The surface this nanobody covers on YoeB, a bacterial endoribonuclease, runs from the N-terminal strand across the helices that follow it, mixing aromatic and aliphatic side chains with lysine and arginine. Structures here are models, and whether a mutation strengthens, weakens or preserves binding is computed rather than measured.

Target sequence: MKNKHFTENGWKDYLFQKQNDREILKKINLLIADICENGTTGIGKPEPLTGRMEGCWSRRINDKDRLVYCMDDDNIYILSCRFHDD

Starting nanobody: EVQLQESGGGLVQAGGSLRLSCAASGSLSGVINMGWYRQAPGKQREVVAVILVGGSPKYVDSVKGRFTISRDNAKNTVYLQMNSLKPEDTAVYYCNVDFVDEDGTEEWGKGTLVTVSS

Modelled complex:
């Protein structure tokens, strides 16, 4: 099983959902577990990202929110799990 | 079926330290995170610290540098070391786990009271 890391933004997103929305948190947890098992295939319509985010992937949480992550051989990095206006 | 039991709460002066323990009975198979919440009188229960299984600990800003969450897998126990305590840390502290399942199962302890006097 890969080690899991939050970036600062990924953690703030996860904390927000854990505090405020159990249904969204449930989906995030299912996606994280699926990423640990399957990497870039699986549930939530995995899609590779481009541009600045090349090498990272997304999974759908709901119509609005995405889980954004990247991986190396032994690690998963959770960059975002909540919609953000850039 | 998992049951969680907290211990280590009590009365402490500001600047002091306490160590909370949360012992789990039963299987933690399928748990994705473990953590601590707290609820001050008249306020909503809030997250304090969380650790993902296979991950590093994370904290809310108000406790960073003062609190440390840790695990002892052999004892099936989660700890919260609380240093440099402030009166605003006064709350009932709850241990919590989330499972990965279709129902989004979570389990809570009964809570342990921490009172920080000025």
């Amino acid at each position: 099983m890969k080690n899991k890391h939050f970036t600062e933004n990924g953690w703030k997103d996860y904390l927000f959902q854990k505090q405020n929305d159990r249904e969204i948190l449930k989906k995030i947890n299912l996606l994280i577990a699926d990423i640990c098992e399957n990497g870039t295939t699986g549930i939530g319509k995995p899609e590779p990202l481009t541009g600045r985010m090349e090498g990272c992937w997304s999974r759908r949480i709901n119509d609005k929110d995405r889980l954004v992550y990247c991986m190396d051989d032994d690690n998963i990095y959770i960059l975002s799990c909540r919609f953000h206006d850039d | 079926e998992v049951q969680l039991q907290e211990s280590g709460g009590g009365l402490v002066q500001a600047g002091g330290s306490l160590r909370l323990s949360c012992a789990a009975s039963g299987s933690l198979s399928g748990v994705i995170n473990m953590g601590w919440y707290r609820q001050a009188p008249g306020k909503q229960r809030e997250v304090v610290a969380v650790i993902l299984v296979g991950g590093s600990p994370k904290y809310v800003d108000s406790v960073k540098g003062r609190f440390t969450i840790s695990r002892d897998n052999a004892k099936n126990t989660v700890y919260l070391q609380m240093n440099s305590l402030k009166p605003e840390d006064t709350a009932v502290y709850y241990c919590n786990v989330d499972f990965v399942d279709e129902d989004g199962t979570e389990e809570w302890g009964k809570g342990t009271l921490v009172t920080v006097s000025s």

Residues are numbered sequentially along each chain, without an antibody numbering scheme. Initially, the binder's CDR2 lies along target K4, F6 and W11, CDR1 meets target Y14, N29 and I32, and CDR3 reaches from target K18 to A33. Framework residues cover target L15, K18 and Q19. Mutations are always in the binder, and each variant is built on the template, the best design so far.

Claim: the V50F/S56N variant is predicted to bind better than the template. Agree or disagree?

Prediction: disagree; it is about equal. In CDR2, V50 touches target W11 and K18, whereas the bulkier F50 retains only K18. N56, like the serine, merely grazes target K4 and H5. Some hydrogen bonds elsewhere disappear at no evident cost, and the template stays.

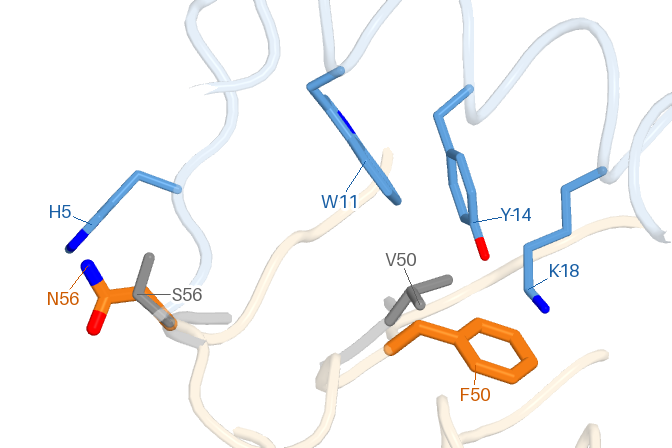
V50F and S56N near target H5, W11, Y14 and K18, with old side chains gray, new ones orange and target residues blue. These views use one predicted model apiece and draw its polar contacts as dashes; a bond that most other predictions lack is treated as absent in the text.

What happens to predicted affinity when I32V, Y59Q and D98G are introduced?

Prediction: it falls sharply. In the template, binder I32 rests against target N29 and I32, the Y59 backbone bonds to target W11, and D98 forms salt bridges with target K18 and R22. The variant cannot be placed reliably. Losing the acid is a plausible cause, but the mutations are not separated.

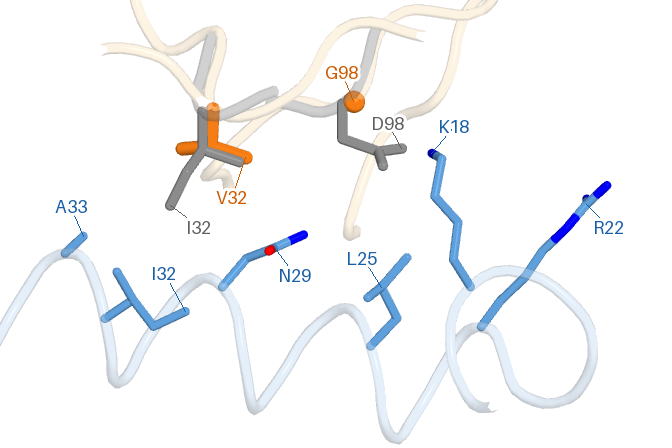
I32V and D98G near target K18, R22, N29 and I32.

Which is expected to bind more tightly, the G55N/V100L variant or the template?

Prediction: the template, by far. N55 leans on target K4, which glycine only brushes, and L100 in CDR3 adds target N29 to valine's contacts with L30 and A33. However, binder I32 loses target I32, and binder K58 stops lying against target F6. The larger side chains may displace their neighbours.

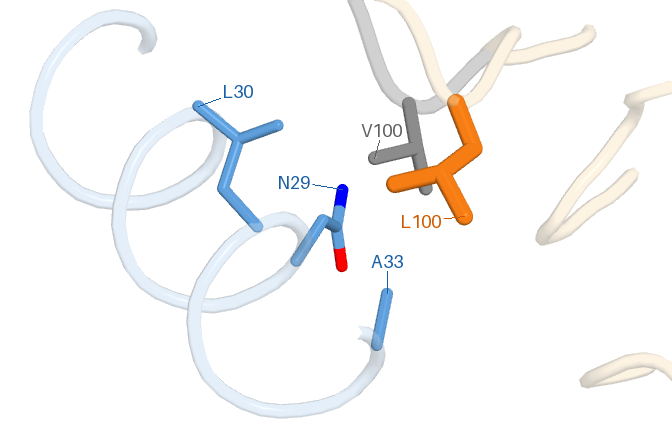
V100L near target N29, L30 and A33.

Is the L52Y/D103N variant modelled as a stronger or weaker binder than the template?

Prediction: much weaker. L52 in CDR2 nestles against target K4 and F6, while D103 in CDR3 hardly reaches target K26. No dependable model of the complex emerges. Position 52 is the likelier culprit, perhaps because tyrosine's hydroxyl fits poorly there, though D103N cannot be excluded.

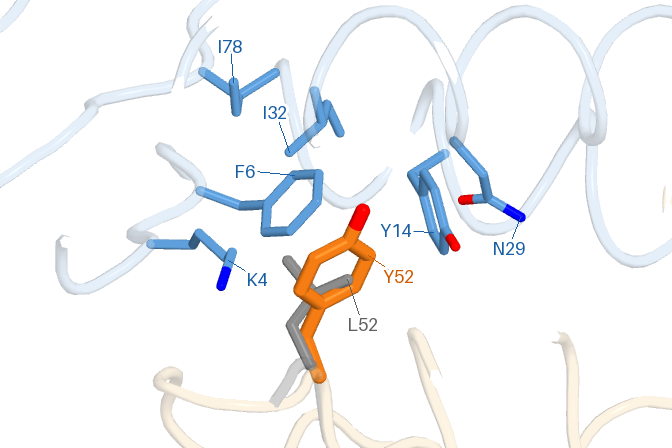
L52Y near target K4, F6, Y14 and I78.

Claim: L52K alone improves predicted binding. Agree or disagree?

Prediction: disagree; binding is far worse. The variant has no trustworthy placement. Lysine replaces leucine's nonpolar contact with target K4 and F6, and a positive charge beside an aromatic ring and another lysine probably suits the site badly.

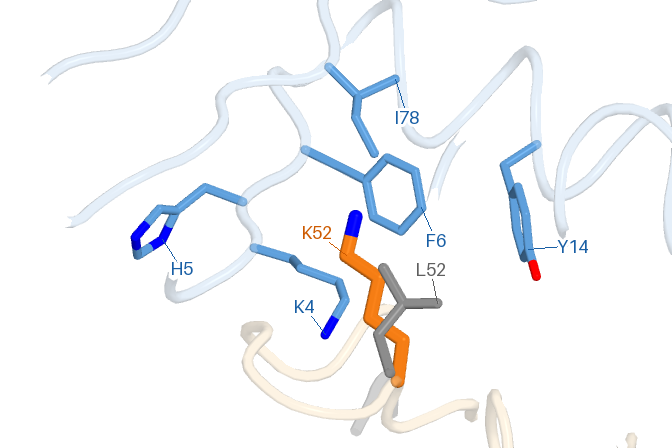
L52K, laid onto the earlier design's pose, near target K4, H5, F6 and Y14.

How does computed affinity respond to G54P, S56D and D98E?

Prediction: it rises. P54 preserves glycine's backbone hydrogen bond with target K4 and adds contact with M1. Where serine made little contact, D56 bonds backbone to backbone with target K4 and hydrogen-bonds to H5. The longer E98 keeps the salt bridges to target K18 and R22 and gains a hydrogen bond to N29, although binder N96 releases K18. Proline may also steady CDR2. The credit belongs to the set, which becomes the template.

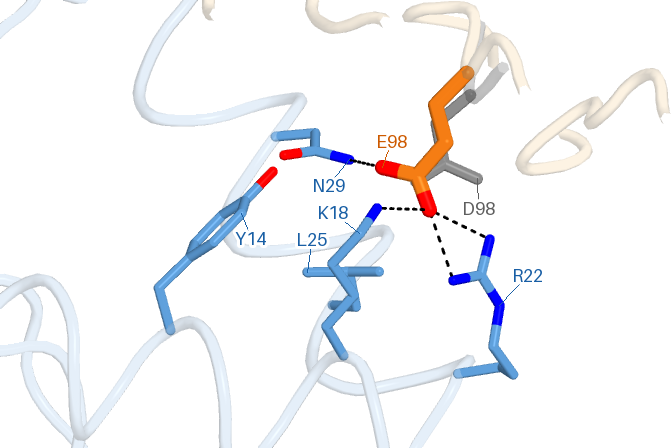
D98E near target K18, R22 and N29.

Compare the N33Y/E98D variant with the template: which is predicted to hold the target more tightly?

Prediction: the template, by a wide margin. In CDR1, Y33 trades asparagine's hydrogen bond to target Y14 for packing against Y14 and K18 and a bond to K18. D98 retains its salt bridges but loses target N29, and binder V60 leaves target L15. Crowding at 33, shorter reach at 98, or both could be responsible.

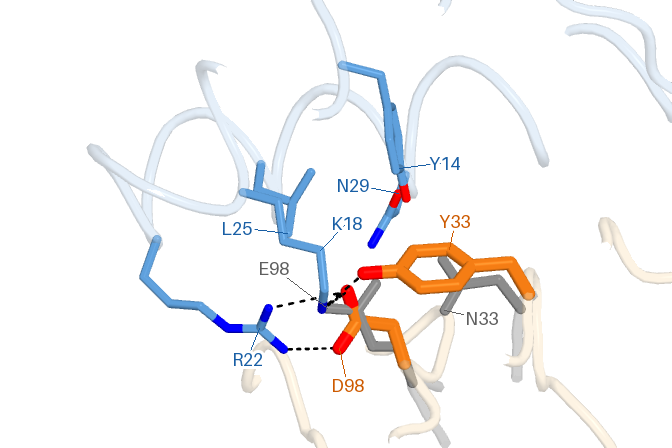
E98D and N33Y near target Y14, K18, R22 and N29.

Do D56G, Y59F and D103S give a stronger or weaker predicted binder?

Prediction: much weaker. G56 gives up aspartate's bonds to target K4 and H5, leaving a faint touch on K4. F59 keeps the backbone bond to target W11, and S103 remains marginal to target K26. The contacts point to position 56, without isolating it.

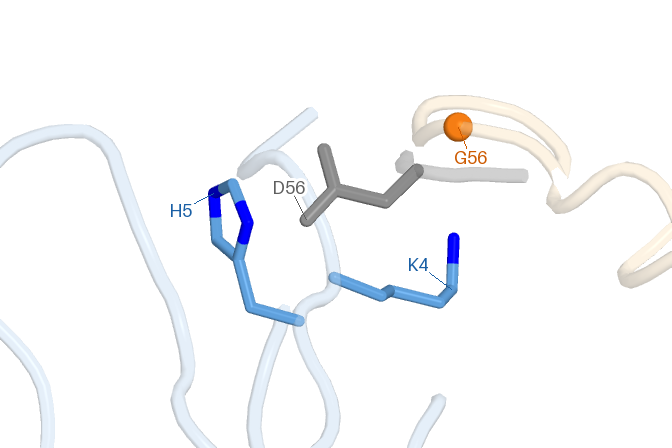
D56G near target K4 and H5.

Claim: the I32H/N33D variant is a better binder in the model. Agree or disagree?

Prediction: agree, it binds better. Isoleucine touched target N29 and I32; H32 instead fits against target K4, Y14 and N29, hydrogen-bonding to Y14 and, through backbone, to K4. D33 exchanges asparagine's bond to target Y14 for a salt bridge with K18. These polar matches apparently outweigh losses elsewhere, including the salt bridge from binder K64 to target E8. Both mutations enter the template.

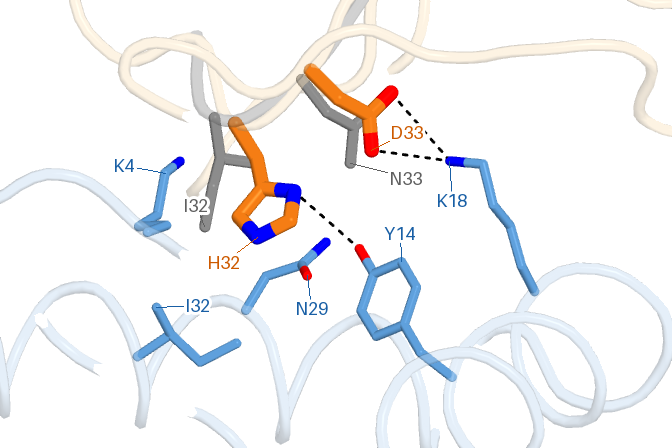
I32H and N33D near target K4, Y14, K18 and N29.

What becomes of expected affinity with L52N and E98L?

Prediction: it drops steeply. The model finds no convincing arrangement. Asparagine puts a polar group where leucine met target K4 and F6, and L98 cannot replace glutamate's salt bridges to target K18 and R22. Either mismatch might suffice.

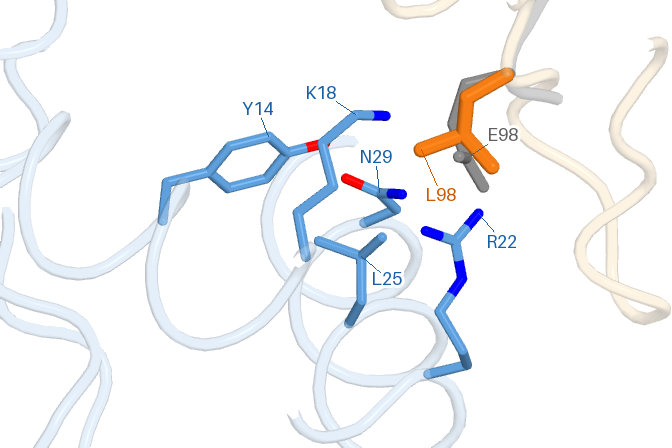
E98L near target K18, R22 and N29.

Between the L52F variant and the template, which has the tighter predicted binding?

Prediction: the L52F variant. Phenylalanine keeps leucine's contacts with target K4 and F6 and extends to W11 and Y14. Binder D33 gains a hydrogen bond to target Y14, while binder H32 loses its backbone bond to target K4. The ring seems to fill this aromatic patch more completely. Tyrosine's poor showing may reflect its hydroxyl, its companion mutation or the earlier template. F52 is carried forward.

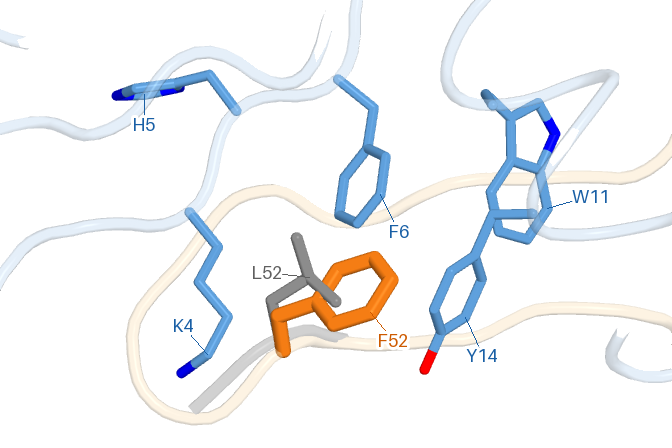
L52F near target K4, F6, W11 and Y14.

Is the G55A variant expected to be stronger or weaker than the template?

Prediction: weaker. Neither glycine nor alanine at this CDR2 position makes much contact, yet binder H32 and F52 lose their packing against target K4, and binder P54 loses its backbone bond to it. Glycine may allow a loop shape that side chains disfavor, which would also fit the variant containing G55N.

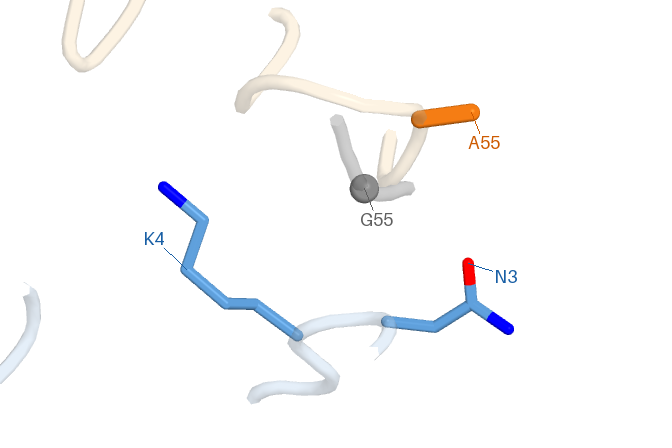
G55A near target N3 and K4.

Claim: F52D makes for a better predicted binder. Agree or disagree?

Prediction: disagree; it binds far worse. D52 forms a salt bridge with target K4 but abandons the ring's packing against K4, F6, W11 and Y14. Binder V53 also loses its backbone bond to target K4. Charge pairing appears to be a poor substitute for covering this patch.

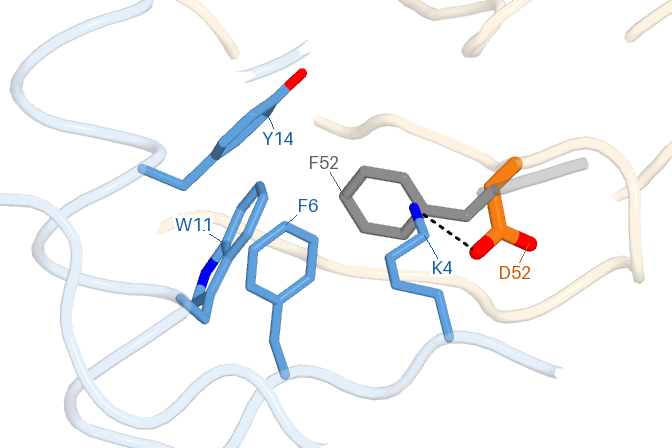
F52D near target K4, F6, W11 and Y14.

Where does modelled affinity go with F52L, G55N and D56S?

Prediction: a long way down. L52 retains only target F6, and N55 makes no lasting contact. S56 bonds to the backbone of target K4 but loses H5, and binder P54 no longer pairs with K4. CDR2 seems to loosen at several points, so no single mutation takes the blame.

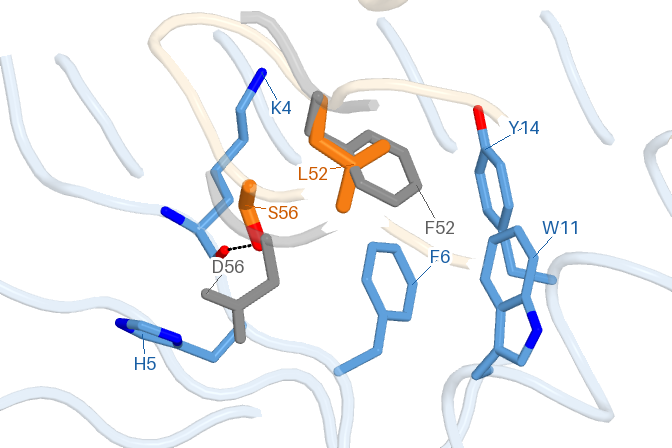
F52L and D56S near target K4, H5, F6, W11 and Y14.

Which is computed to bind more tightly, the H32A/D33L/K58Q variant or the template?

Prediction: the template. A32 keeps target N29 but loses K4 and Y14. L33 rests on target Y14, without aspartate's hydrogen bond to it or salt bridge to K18. In CDR2, Q58 keeps target W11 but lets go of F6. Each removes a polar interaction, and the losses probably add up.

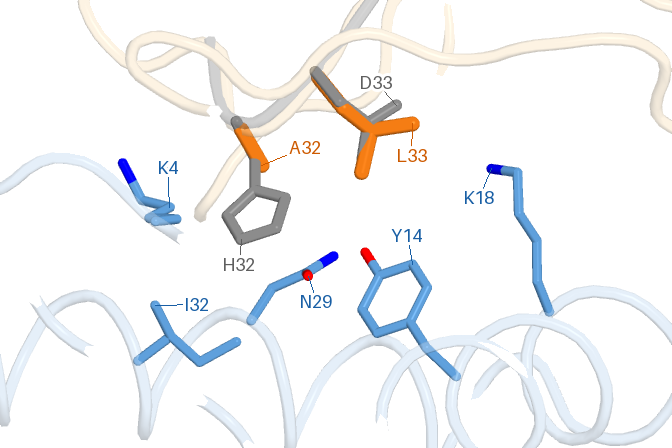
H32A and D33L near target K4, Y14, K18 and N29.

Is the Y59F/D103Q/E106D variant predicted to be stronger or weaker?

Prediction: neither, about on par. F59 preserves the backbone bond to target W11, which needs no hydroxyl. Q103 stays at the fringe of target K26, and the shorter D106 in CDR3 still forms a salt bridge with target R22. The essential chemistry seems conserved, and the template is unchanged.

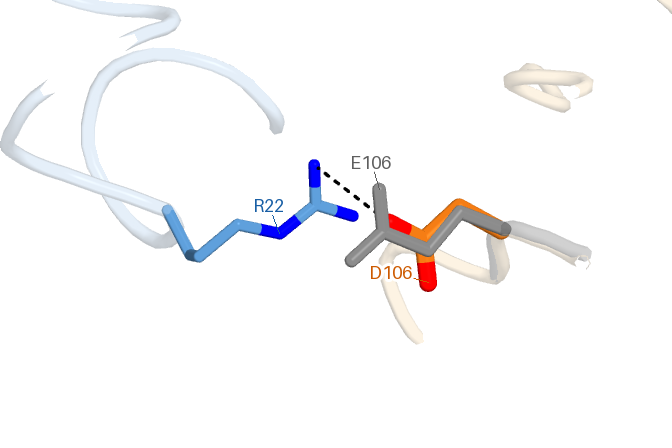
E106D near target R22.

Claim: the H32W/D101V variant outdoes the template in predicted binding. Agree or disagree?

Prediction: disagree; they are about equal. W32 keeps histidine's hydrogen bond to target Y14, adds one to N29, and spreads onto target M1, I32 and A33. Position 101 in CDR3 remains peripheral, near target L30. Meanwhile binder D33 loses its bond to target Y14 and binder E98 its salt bridge with target K18, so gains and losses may cancel. The template stands.

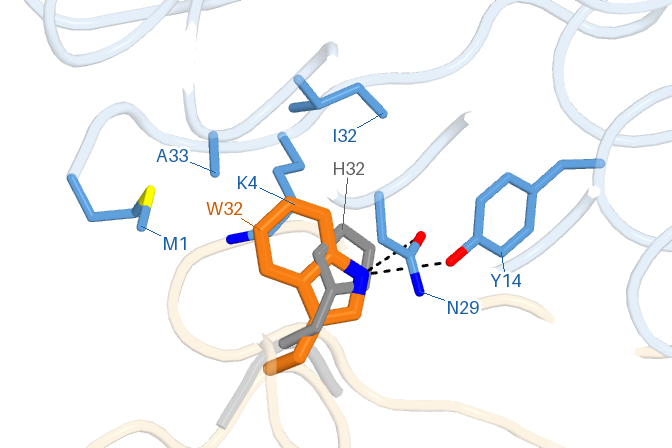
H32W near target M1, K4, Y14, N29, I32 and A33.

What does D33R do to predicted affinity?

Prediction: it falls heavily. Aspartate bonds to target Y14 and pairs with K18, whereas the arginine variant yields no reliable complex. A long, positive side chain probably both crowds the site and repels K18.

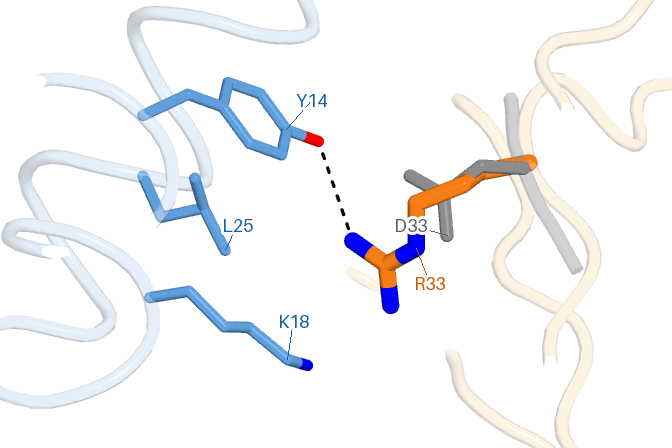
D33R near target Y14, K18 and L25.

Compare the D33E/P54E variant with the template: which is expected to bind more tightly?

Prediction: the template, by a large margin. E33 keeps aspartate's interactions with target Y14 and K18. E54 retains target M1 and the backbone bond to K4, but loses N3. Binder H32, however, loses its hold on target K4 and Y14. The longer acid at 33 may dislodge it, or CDR2 may miss proline's rigidity.

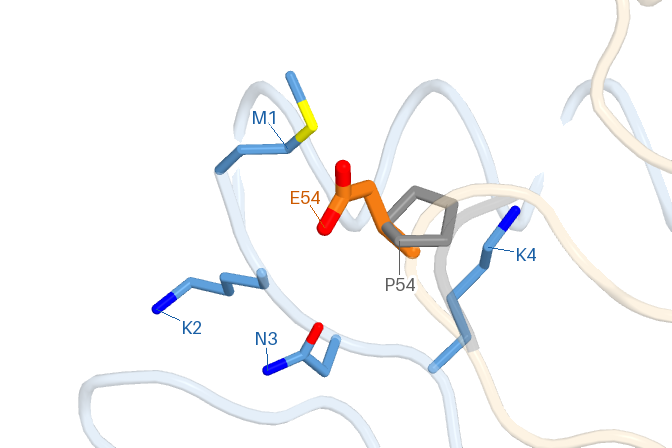
P54E near target M1, K2, N3 and K4.

The best design overall carries I32H, N33D, L52F, G54P, S56D and D98E. It has a confidently modelled interface and is predicted to bind far better than the starting nanobody.

Final sequence: EVQLQESGGGLVQAGGSLRLSCAASGSLSGVHDMGWYRQAPGKQREVVAVIFVPGDPKYVDSVKGRFTISRDNAKNTVYLQMNSLKPEDTAVYYCNVEFVDEDGTEEWGKGTLVTVSS

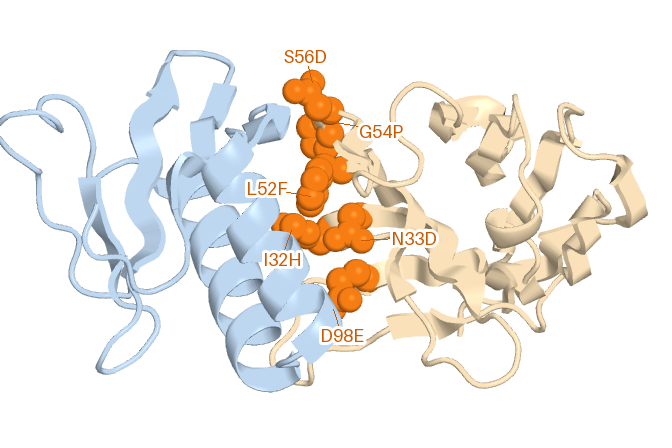
The final complex, with the target pale blue, the binder pale orange and side chains that differ from the start as orange spheres.

What, then, does YoeB want from a binder? The predictions favor phenylalanine at binder position 52, against target K4, F6, W11 and Y14. They favor a CDR2 backbone paired with target K4, with glycine at 55 and, as part of a jointly introduced set, proline at 54 and aspartate at 56. Binder K58 covers target F6 and W11, while framework V47 and V60 cover target L15.

Along the helices, the predictions favor acids facing target K18 and R22: aspartate at binder 33, glutamate at 98, and either at 106. Position 32 suits a ring that can hydrogen-bond to target Y14, with histidine preferred in the final design and tryptophan apparently tolerated. They argue against charge at 52, a side chain at 55 and arginine at 33, and, less certainly, against other large residues at 33 or removing the acid at 98.